Biochemist: The target is the phosphopantetheine-binding protein from Bacillota, and its sequence, which may be one domain of a longer protein, is: MEEKIVRVIKENISRPVSLDKESSLAANGIDSIEFITIVIALEEEFDIKFGDMQLVYSNYKTLGQLLSTVQQVIEEKNN
The starting antibody Fv, numbered sequentially along each chain, is: VH: DVQLQESGPSLVKPSQTLSLTCSVTGDSITSDHWSWIRKFPGNRLEYMGYVHYNGNTVYNPSLKSRISITRDTSKNQYYLDLNSVTTEDTATYYCANDRRGYWGQGTLVTVSA VL: DIVLTQSPATLSVTPGNSVSLSCRASQSVNGNLHWYQQKSHESPRLLIKYTFWSASGIPSRFRGRGRGTRFRLSINSVETEDFGMYFCQQDYNDVYTFGGGTKLEIK

Here is the predicted structure of the unmutated complex.
């Protein structure tokens, strides 16, 4: 599951770099515009919907927090 | 490979200052944050505090009046000073970059008259 | 401070059986909940970061789940090397805290 989520993220950033869960989204090459593109791609890949608070770029201090949110949304769909 | 090694006294008398050194190799202490964590008898862990890569410190409020974490970037070392110790400060002390899973081997410090 | 309450305090298991360890936070920590293993005379070993994600070299029998205030660590088919202490830890706010631990022991 992590590998699939990471693959979708990497496919949707302009400057593919090694991703680091402990770094900010910006340091991983994800600005606020790319974030929205990534969310749309994740929603399509996993057939999920992010809630309003989960769509706020500034709510994610690290990539690890974003990955955890994606997994939580996937698990909520399967409940 | 990142390695951390604690050094300092194994025995400290009550009311004295406990002083420990963490020597770091394989990474710069200015590239991440670096922590002190202790394990008490009875297997309870306590996060004591950390020094941020920019030099700022964050301390556990329960220790804030007694703790100081400092660093020497030229030696790639960071330090723990814990003032006014009591026998309740007897613990195994670890230095760590816990966010990335790097830990020292730990050093037991006994506080006894 | 965010208090992490782990249960049970001790869990006895026969190797080959599966177990689940609980961690409950006094307030939401979002996904900032991490799991450590500590065996006797060893340093803590990072198992799971950010609720779900295995650290490097961690066997797939260790799995994390949870959200908000409720978190679990599962160990499928416990091996003899798995006995020891397990701690949850949060870094959601500035004051990082550990749970009280669960001792996993042979039945």
């Amino acid at each position: 599951m992590e590998e699939k989520i990471v693959r979708v993220i990497k496919e949707n950033i302009s400057r593919p770099v090694s991703l680091d869960k402990e770094s900010s989204l910006a340091a991983n090459g994800i600005d606020s515009i790319e974030f929205i593109t990534i969310v749309i791609a994740l929603e399509e890949e996993f057939d999920i919907k992010f809630g309003d608070m989960q769509l706020v770029y500034s709510n994610y201090k690290t990539l690890g927090q974003l990955l955890s949110t994606v997994q939580q949304v996937i698990e909520e769909k399967n409940n | 490979d990142v390695q951390l090694q604690e050094s300092g006294p194994s025995l400290v008398k009550p009311s004295q200052t406990l002083s420990l050194t963490c020597s770091v190799t394989g990474d710069s202490i200015t590239s991440d944050h670096w922590s002190w964590i202790r394990k008490f008898p009875g297997n309870r862990l306590e996060y004591m505090g950390y020094v941020h890569y920019n030099g700022n410190t964050v301390y556990n409020p329960s220790l804030k009046s007694r703790i100081s974490i400092t660093r020497d970037t030229s030696k790639n070392q960071y330090y723990l000073d814990l003032n006014s110790v009591t026998t309740e400060d007897t613990a195994t002390y670890y230095c760590a970059n816990d966010r990335r899973g790097y830990w020292g081997q730990g050093t037991l410090v006994t506080v006894s008259a | 401070d965010i208090v992490l309450t782990q249960s049970p305090a001790t869990l006895s298991v026969t190797p080959g059986n599966s177990v689940s360890l609980s961690c409950r936070a006094s307030q939401s920590v979002n996904g900032n909940l991490h799991w450590y293993q500590q065996k006797s005379h060893e340093s803590p070993r990072l198992l799971i970061k950010y609720t779900f994600w295995s650290a490097s070299g961690i066997p797939s029998r260790f799995r994390g789940r949870g959200r908000g205030t409720r978190f679990r660590l599962s160990i499928n088919s416990v091996e003899t090397e798995d006995f020891g202490m397990y701690f949850c830890q949060q870094d959601y706010n500035d004051v990082y805290t550990f749970g009280g631990g669960t001792k996993l022991e042979i039945k």
The effects discussed here are what a structure prediction model leads us to expect, and real binding may differ. The first step makes two substitutions: R100H in VH, in CDR-H3, and N30D in VL, in CDR-L1. How does the pair fare?

Structural biologist: The pair is predicted to be severely damaging, so the parent sequence stands. In the parent, VH Arg100 forms a salt bridge with target Asp20 and packs against target Glu22, while VL Asn30 only just reaches target Gln72. The variant has no reliable modelled placement, so its new contacts can't be read. A likely factor is charge: histidine is a weaker positive partner for an acidic patch, and Asp30 adds a negative charge. The step can't divide the blame.

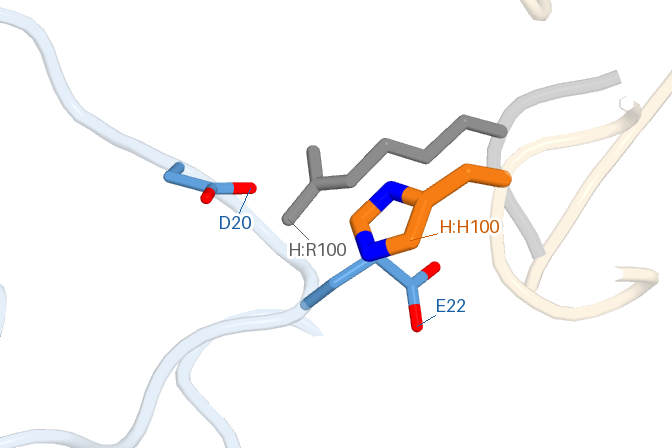
Close-up of VH R100H with target residues Asp20 and Glu22; the old side chain is gray, the new one orange and the target's residues blue. Throughout, dashed lines are the polar contacts of just the one model drawn; the discussion ignores those that don't recur across predictions.

Biochemist: From the same parent sequence, the next step is a single substitution in CDR-L2, VL Y50Q. What happens?

Structural biologist: It scores far below the parent sequence, which is kept. Tyr50 is a busy residue: it hydrogen-bonds to target Glu22 and Thr62, packs on Glu22, Gly64 and Gln65, and its backbone hydrogen-bonds to Ser68. With glutamine the model no longer commits to a binding arrangement. Glutamine is polar but has no aromatic ring, so the loss of that flat surface probably matters.

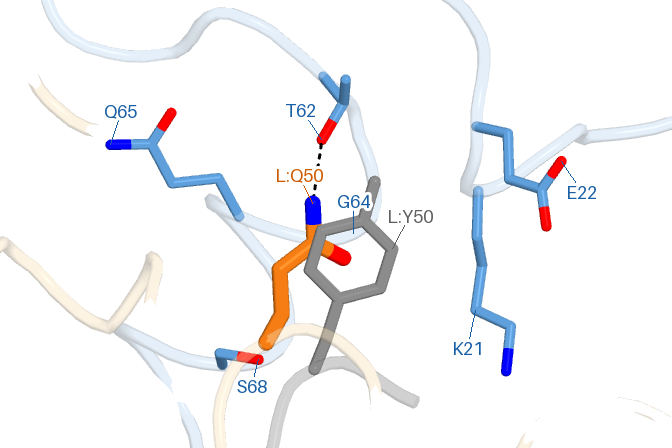
Close-up of VL Y50Q with target residues Lys21, Glu22, Thr62, Gly64, Gln65 and Ser68.

Biochemist: Now four substitutions arrive together: VH R100I, and in VL N32L, F52Y and Y92N. These touch CDR-H3 and all three light-chain CDRs. What is the result?

Structural biologist: The combination is expected to be a much weaker binder, and the parent sequence remains. Arg100 supplies the salt bridge to target Asp20, Asn32 hydrogen-bonds to and packs on Gln65, Phe52 covers Ser68, Gln71, Gln72 and Glu75, and Tyr92 lies at the edge of Lys61. No dependable pose emerges for the variant. Isoleucine can't form a salt bridge and leucine's side chain can't hydrogen-bond, which may contribute, but the four changes can't be separated.

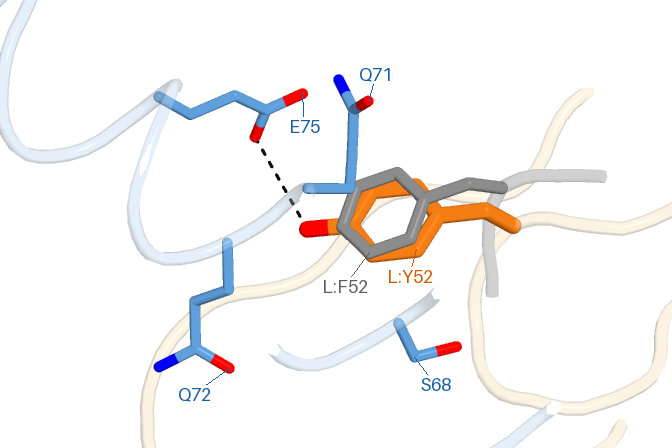
Close-up of VL F52Y with target residues Ser68, Gln71, Gln72 and Glu75.

Biochemist: The next step returns to CDR-L1 with one substitution on the unchanged parent, VL N30R. Does a long, positive side chain suit this spot?

Structural biologist: Not according to the prediction: N30R is strongly damaging, and the parent sequence holds. Asn30 has only a marginal contact with target Gln72, so there is little to lose there, and the variant's placement is too uncertain to interpret. The contacts don't explain so large a drop. At most, one can suspect that a bulky charged side chain is hard to accommodate here.

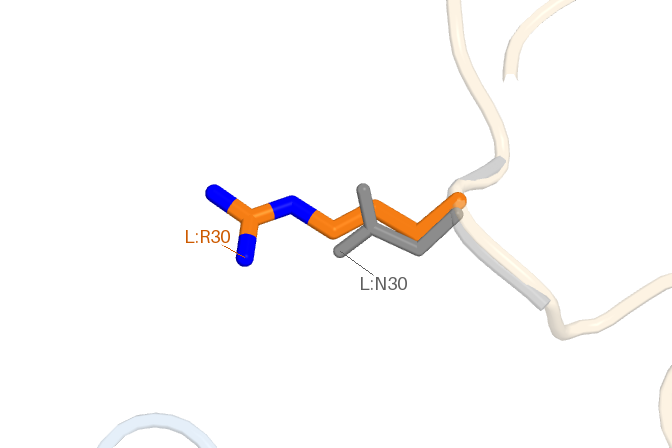
Close-up of VL N30R, with the variant laid onto the earlier design's pose and no target residue close enough to be drawn.

Biochemist: Next come four VL substitutions at once: N30W and N32L in CDR-L1, Y50F and F52G in CDR-L2. How do they do?

Structural biologist: Affinity is expected to fall sharply, so nothing carries forward. Phe50 keeps an aromatic ring but lacks the hydroxyl of Tyr50, which hydrogen-bonds to target Glu22 and Thr62 in the parent. Gly52 has no side chain to cover Ser68, Gln71, Gln72 and Glu75, and Leu32 can't replace Asn32's hydrogen bond to Gln65. Those losses plausibly add up, though the model gives no trustworthy pose and no single change can be held responsible.

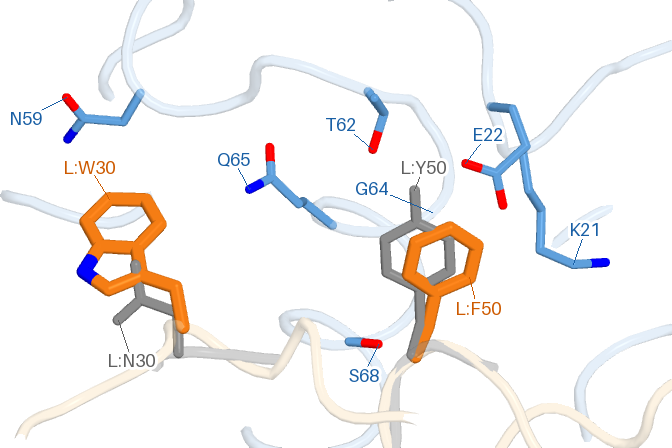
Close-up of VL Y50F and N30W, with the variant laid onto the earlier design's pose, and target residues Lys21, Glu22, Asn59, Thr62, Gly64, Gln65 and Ser68.

Biochemist: A single substitution follows, VL W53P in CDR-L2, again on the starting sequence. What does proline do here?

Structural biologist: It is predicted to be highly damaging, and the parent sequence stays in place. Trp53 spreads over target Glu2, Lys21, Leu67 and Gln71. Proline offers a much smaller surface with no aromatic character, a reasonable explanation for the loss. The variant's own contacts are unknown, because its modelled position isn't reliable.

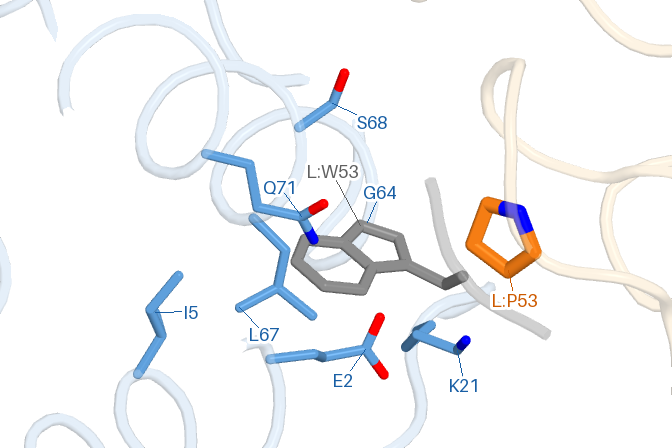
Close-up of VL W53P with target residues Glu2, Ile5, Lys21, Gly64, Leu67, Ser68 and Gln71.

Biochemist: The same position is tried with histidine, VL W53H, alongside Y92Q in CDR-L3. Does a smaller aromatic ring serve?

Structural biologist: The double variant scores far below the parent sequence and is dropped. Histidine has much less surface than tryptophan to lay across Glu2, Lys21, Leu67 and Gln71, which may be part of the problem. Tyr92 makes only a slight contact with target Lys61, so its replacement looks less telling, but the step doesn't isolate either one. Again, the complex isn't confidently modelled.

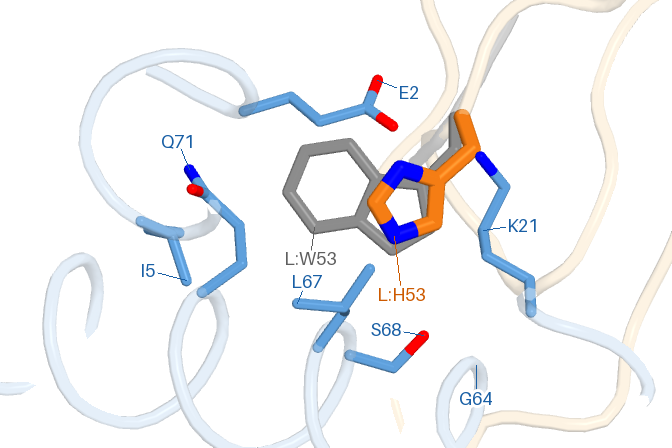
Close-up of VL W53H, with the variant laid onto the earlier design's pose, and target residues Glu2, Ile5, Lys21, Gly64, Leu67, Ser68 and Gln71.

Biochemist: The next step pairs VH R99V, in CDR-H3, with VL Y50D, in CDR-L2. Both residues meet target Glu22. What is predicted?

Structural biologist: A much weaker binder, so the parent sequence is unchanged. Arg99 forms a salt bridge with Glu22, packs on it and hydrogen-bonds to its backbone; valine can't reproduce the charge pairing. Asp50 would bring a negative charge towards the same glutamate. Repulsion and a lost salt bridge are sensible suspects, but the prediction shows no settled interface, and the two effects remain entangled.

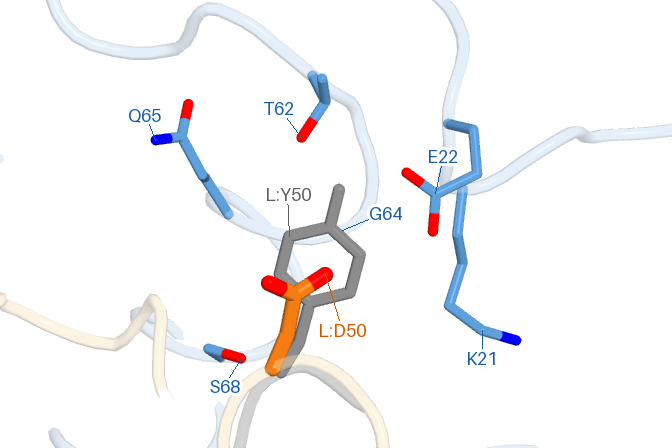
Close-up of VL Y50D, with the variant laid onto the earlier design's pose, and target residues Lys21, Glu22, Thr62, Gly64, Gln65 and Ser68.

Biochemist: Now a small change in CDR-L1, VL N32S alone. Can serine stand in for asparagine beside target Gln65?

Structural biologist: It is expected to enhance affinity, and the variant becomes the new parent sequence. Ser32 keeps the hydrogen bond to Gln65 but gives up the packing on it. Nearby, VL Asn30 gains hydrogen bonds to Gln65 and to the backbone of target Asn59. The smaller side chain may leave room for that. One blemish appears: VL Asp91 now sits near Glu22, with like charges facing each other.

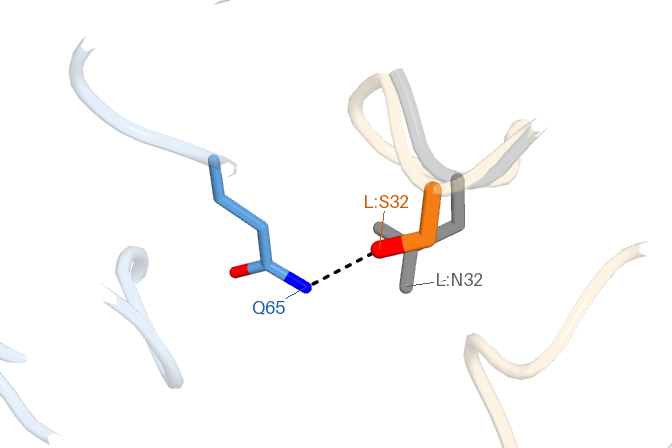
Close-up of VL N32S with target residue Gln65.

Biochemist: Starting from that new parent, the next step combines VH R99Y with VL N30T. What becomes of the interface?

Structural biologist: The pair is predicted to be severely damaging, and the N32S parent is retained. Arg99 still holds Glu22 through its salt bridge in the parent, and tyrosine carries no positive charge to do so. Asn30 now bonds to Gln65 and the Asn59 backbone, and it packs on Gln65, so threonine puts those contacts at risk too. The lost charge is a plausible cause, but with no firm pose the shares can't be assigned.

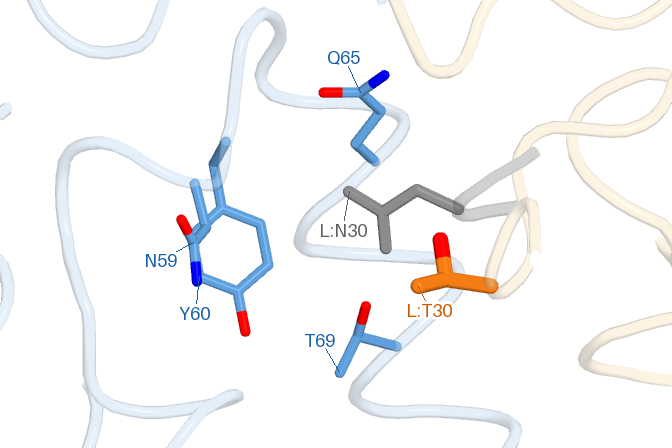
Close-up of VL N30T with target residues Asn59, Tyr60, Gln65 and Thr69.

Biochemist: Two neighbours in CDR-L2 change next: VL F52Y and W53Q. How does this pair compare with the parent sequence?

Structural biologist: It scores far below, so the parent stays, even though this variant does have a readable pose. Tyr52 still packs on Ser68, Gln71 and Gln72, and exchanges packing on Glu75 for a hydrogen bond. Gln53 hydrogen-bonds to Lys21 and to the Gly64 backbone, but no longer packs on Ile5 or Gln71. VL Tyr50 also loses its packing on Lys21. Reduced aromatic coverage at 53 may outweigh the new polar contacts, though the pair is tested only together.

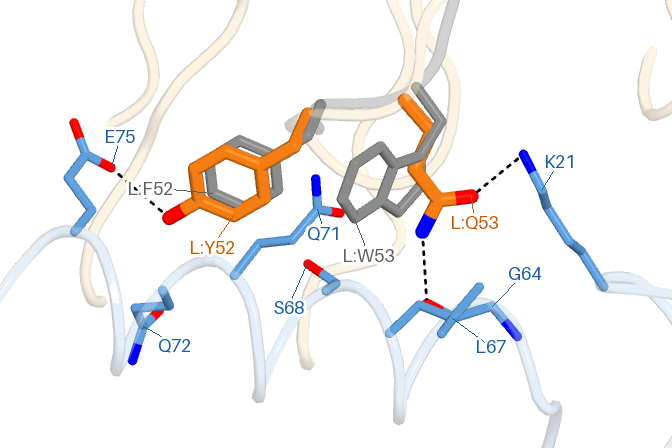
Close-up of VL W53Q and F52Y with target residues Lys21, Gly64, Leu67, Ser68, Gln71, Gln72 and Glu75.

Biochemist: The following step pairs VL Y50Q, seen before on the starting sequence, with W53F. Does phenylalanine at 53 work in this setting?

Structural biologist: The pair is expected to reduce affinity greatly, and the parent sequence continues. Y50Q is already strongly damaging by itself in the earlier background, so it is a fair suspect here: glutamine lacks the ring that packs on Lys21, Glu22, Gly64 and Gln65. Phe53 can't be judged separately, and the model finds no convincing arrangement from which to read its contacts.

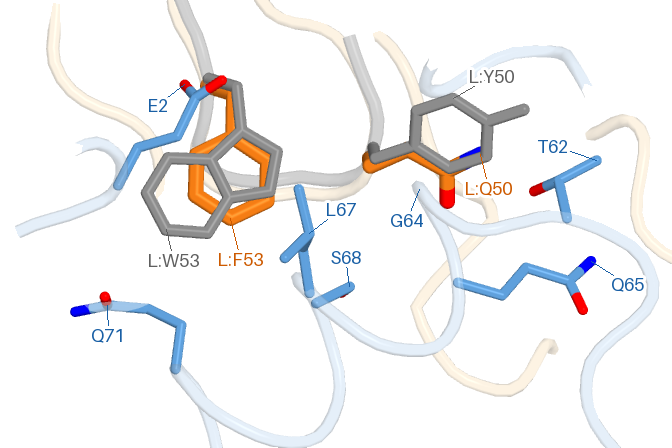
Close-up of VL W53F and Y50Q with target residues Glu2, Thr62, Gly64, Gln65, Leu67, Ser68 and Gln71.

Biochemist: Next, VL N30I in CDR-L1 joins Y92N in CDR-L3. One makes the surface greasier, the other more polar. What is the outcome?

Structural biologist: The modelled interface improves, and this pair is carried into the new parent sequence. Ile30 gives up Asn30's hydrogen bonds to Gln65 and the Asn59 backbone, but packs on target Tyr60 and Gln65. Asn92 keeps the backbone hydrogen bond to Lys61 and adds one to Gln65. VL Thr51 also gains a hydrogen bond to Ser68. Nonpolar packing at 30 and a polar group at 92 seem to complement each other, but neither is tested alone.

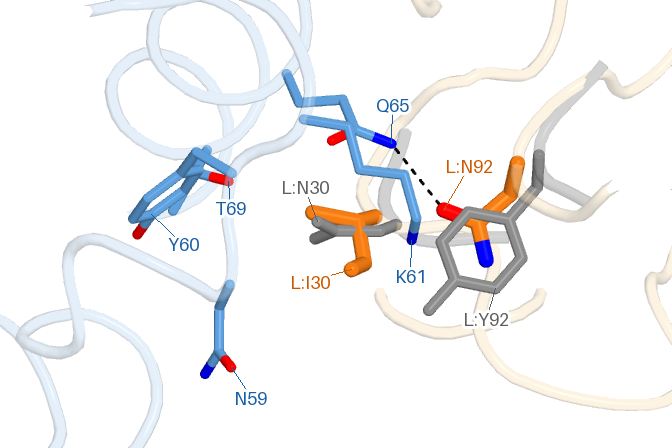
Close-up of VL N30I and Y92N with target residues Asn59, Tyr60, Lys61, Gln65 and Thr69.

Biochemist: On that parent come four substitutions: VH S31N in CDR-H1 and H52D in CDR-H2, plus VL W53Y in CDR-L2 and Y96P in CDR-L3. What do they do together?

Structural biologist: Together they are expected to give a stronger binder, and all four go into the parent sequence. Only position 53 has steady target contacts. Tyr53 loses Trp53's packing on Ile5, keeps Glu2, Leu67 and Gln71, and adds packing on Lys21 and Ser68. It also hydrogen-bonds to Gln71 and the Leu67 backbone. The clash of like charges between VL Asp91 and Glu22 disappears. A ring that is also polar may suit this mixed surface, but the other three changes could contribute indirectly.

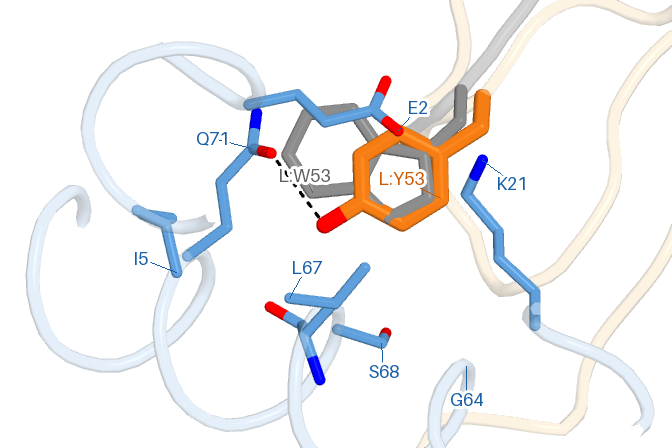
Close-up of VL W53Y with target residues Glu2, Ile5, Lys21, Gly64, Leu67, Ser68 and Gln71.

Biochemist: The next step changes VL F52N and Y53F, so one position loses its ring and the other loses its hydroxyl. Where does that leave the design?

Structural biologist: It is expected to be a weaker binder, and the parent sequence is kept. Asn52 gains a hydrogen bond to Ser68 and still packs on Gln71, but loses Gln72 and Glu75. Phe53 retains packing on Glu2, Lys21, Leu67 and Ser68, while the hydrogen bonds to Gln71 and the Leu67 backbone go. Asp91 again sits near Glu22, and VL Arg67 no longer packs on Glu76. Less surface at 52 and less polarity at 53 both fit the decline.

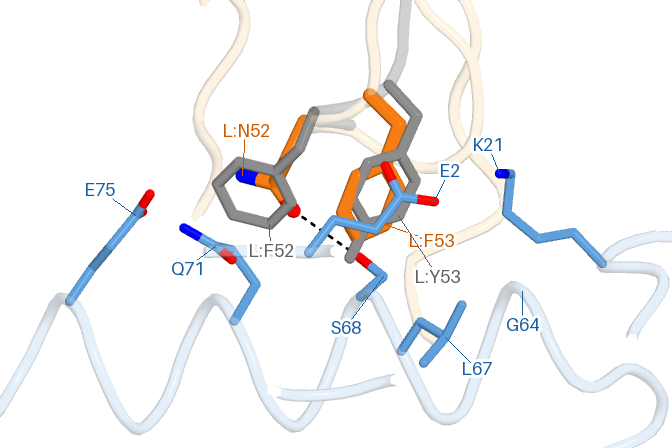
Close-up of VL Y53F and F52N with target residues Glu2, Lys21, Gly64, Leu67, Ser68, Gln71 and Glu75.

Biochemist: Position 53 is then examined by itself, with VL Y53Q. Is polarity enough without the ring?

Structural biologist: The prediction says no: Y53Q scores below the parent sequence, which stays. Gln53 packs on Glu2 and Lys21 and hydrogen-bonds to Lys21, but drops its contacts with Leu67, Ser68 and Gln71. Tyr50 loses its packing on Lys21, and the Asp91–Glu22 like-charge contact returns. Because this is a single substitution, it supports the view that the aromatic surface itself counts here.

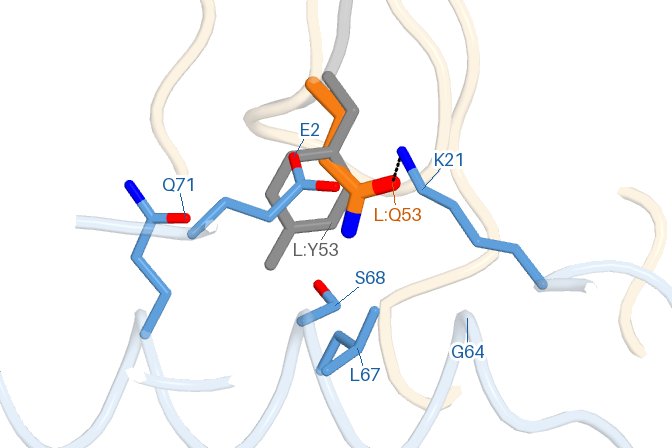
Close-up of VL Y53Q with target residues Glu2, Lys21, Gly64, Leu67, Ser68 and Gln71.

Biochemist: Two CDR-L2 substitutions come next, VL Y50T and F52Y. Threonine keeps a hydroxyl, and tyrosine keeps a ring. Is that sufficient?

Structural biologist: The pair is predicted to be severely damaging, so the parent sequence remains. Tyr52 packs on the same residues as Phe52: Ser68, Gln71, Gln72 and Glu75. Thr50, by contrast, retains only packing on Gly64, losing its contacts with Lys21, Glu22, Thr62, Gln65 and Ser68. VH Arg99 also loses its packing and salt bridge with Glu22. Threonine is probably too small to do tyrosine's work, although the step doesn't formally separate the two changes.

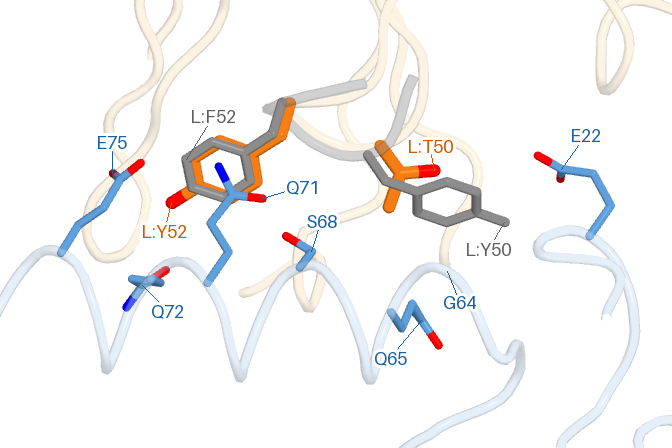
Close-up of VL Y50T and F52Y with target residues Glu22, Gly64, Gln65, Ser68, Gln71, Gln72 and Glu75.

Biochemist: Finally, a framework substitution, VL K49R, swaps one positive side chain for another. Does it shift the prediction?

Structural biologist: It is predicted to be tolerated, with essentially no change, and the parent sequence is left as it is. Lys49 forms a salt bridge with target Glu22, and Arg49 forms the same one. Preserving the charge seems to preserve the effect.

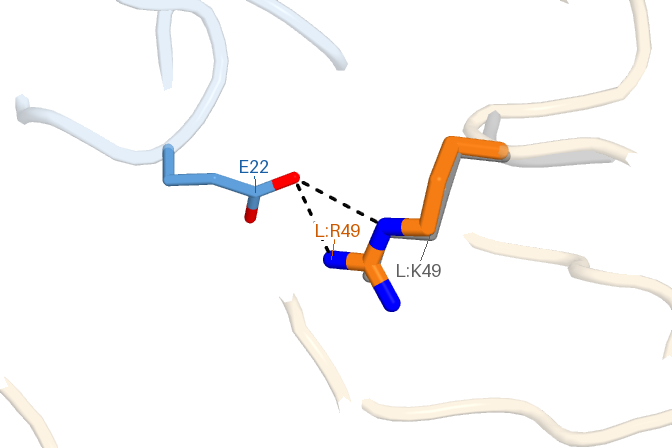
Close-up of VL K49R with target residue Glu22.

Biochemist: Which sequence is the overall best, then?

Structural biologist: It is the parent sequence from the step that introduced W53Y, and it is expected to bind far better than the start. It carries S31N and H52D in VH, with N30I, N32S, W53Y, Y92N and Y96P in VL: VH: DVQLQESGPSLVKPSQTLSLTCSVTGDSITNDHWSWIRKFPGNRLEYMGYVDYNGNTVYNPSLKSRISITRDTSKNQYYLDLNSVTTEDTATYYCANDRRGYWGQGTLVTVSA VL: DIVLTQSPATLSVTPGNSVSLSCRASQSVIGSLHWYQQKSHESPRLLIKYTFYSASGIPSRFRGRGRGTRFRLSINSVETEDFGMYFCQQDNNDVPTFGGGTKLEIK

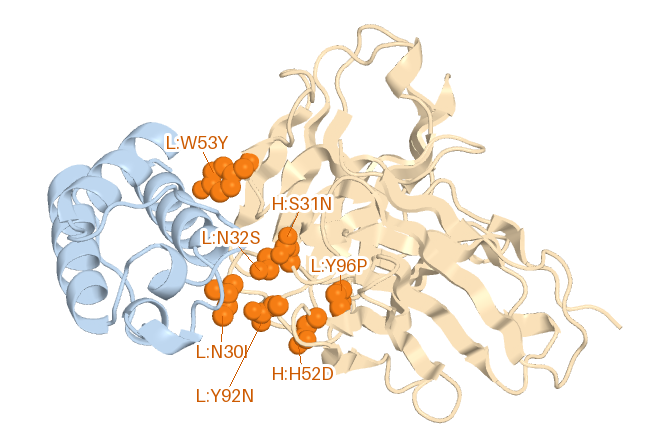
The whole final complex, with the target pale blue, the binder pale orange and the side chains that differ from the start shown as orange spheres.

Biochemist: So what does this target want from a binder?

Structural biologist: The predictions favor positive charge facing the target's acidic Asp20 and Glu22. VH Arg99 and Arg100 provide it, and every replacement tried there coincides with a large predicted loss, though always with other changes. At VL 49, lysine and arginine serve equally well. Extra negative charge near Glu22 is best avoided.

VL 50 favors tyrosine, combining a ring with hydrogen bonding. Glutamine alone is strongly damaging, and phenylalanine, aspartate and threonine all fail in combinations. VL 53 also favors an aromatic side chain with some polarity: tyrosine arrives with the improved design, while proline and later glutamine are unfavorable on their own. Phenylalanine at 52 gives broad packing over Ser68, Gln71, Gln72 and Glu75. Its replacements all sit in losing combinations, so tyrosine there remains unresolved.

Around Gln65, the predictions favor a small polar residue at VL 32, where serine helps by itself. Isoleucine at 30 and asparagine at 92 look good as a pair, but asparagine at 92 also appears in a losing combination, so context matters. Arginine at 30 is best avoided, at least in the starting background. The remaining changes, in VH 31, VH 52 and VL 96, touch nothing steadily, and their value is still open.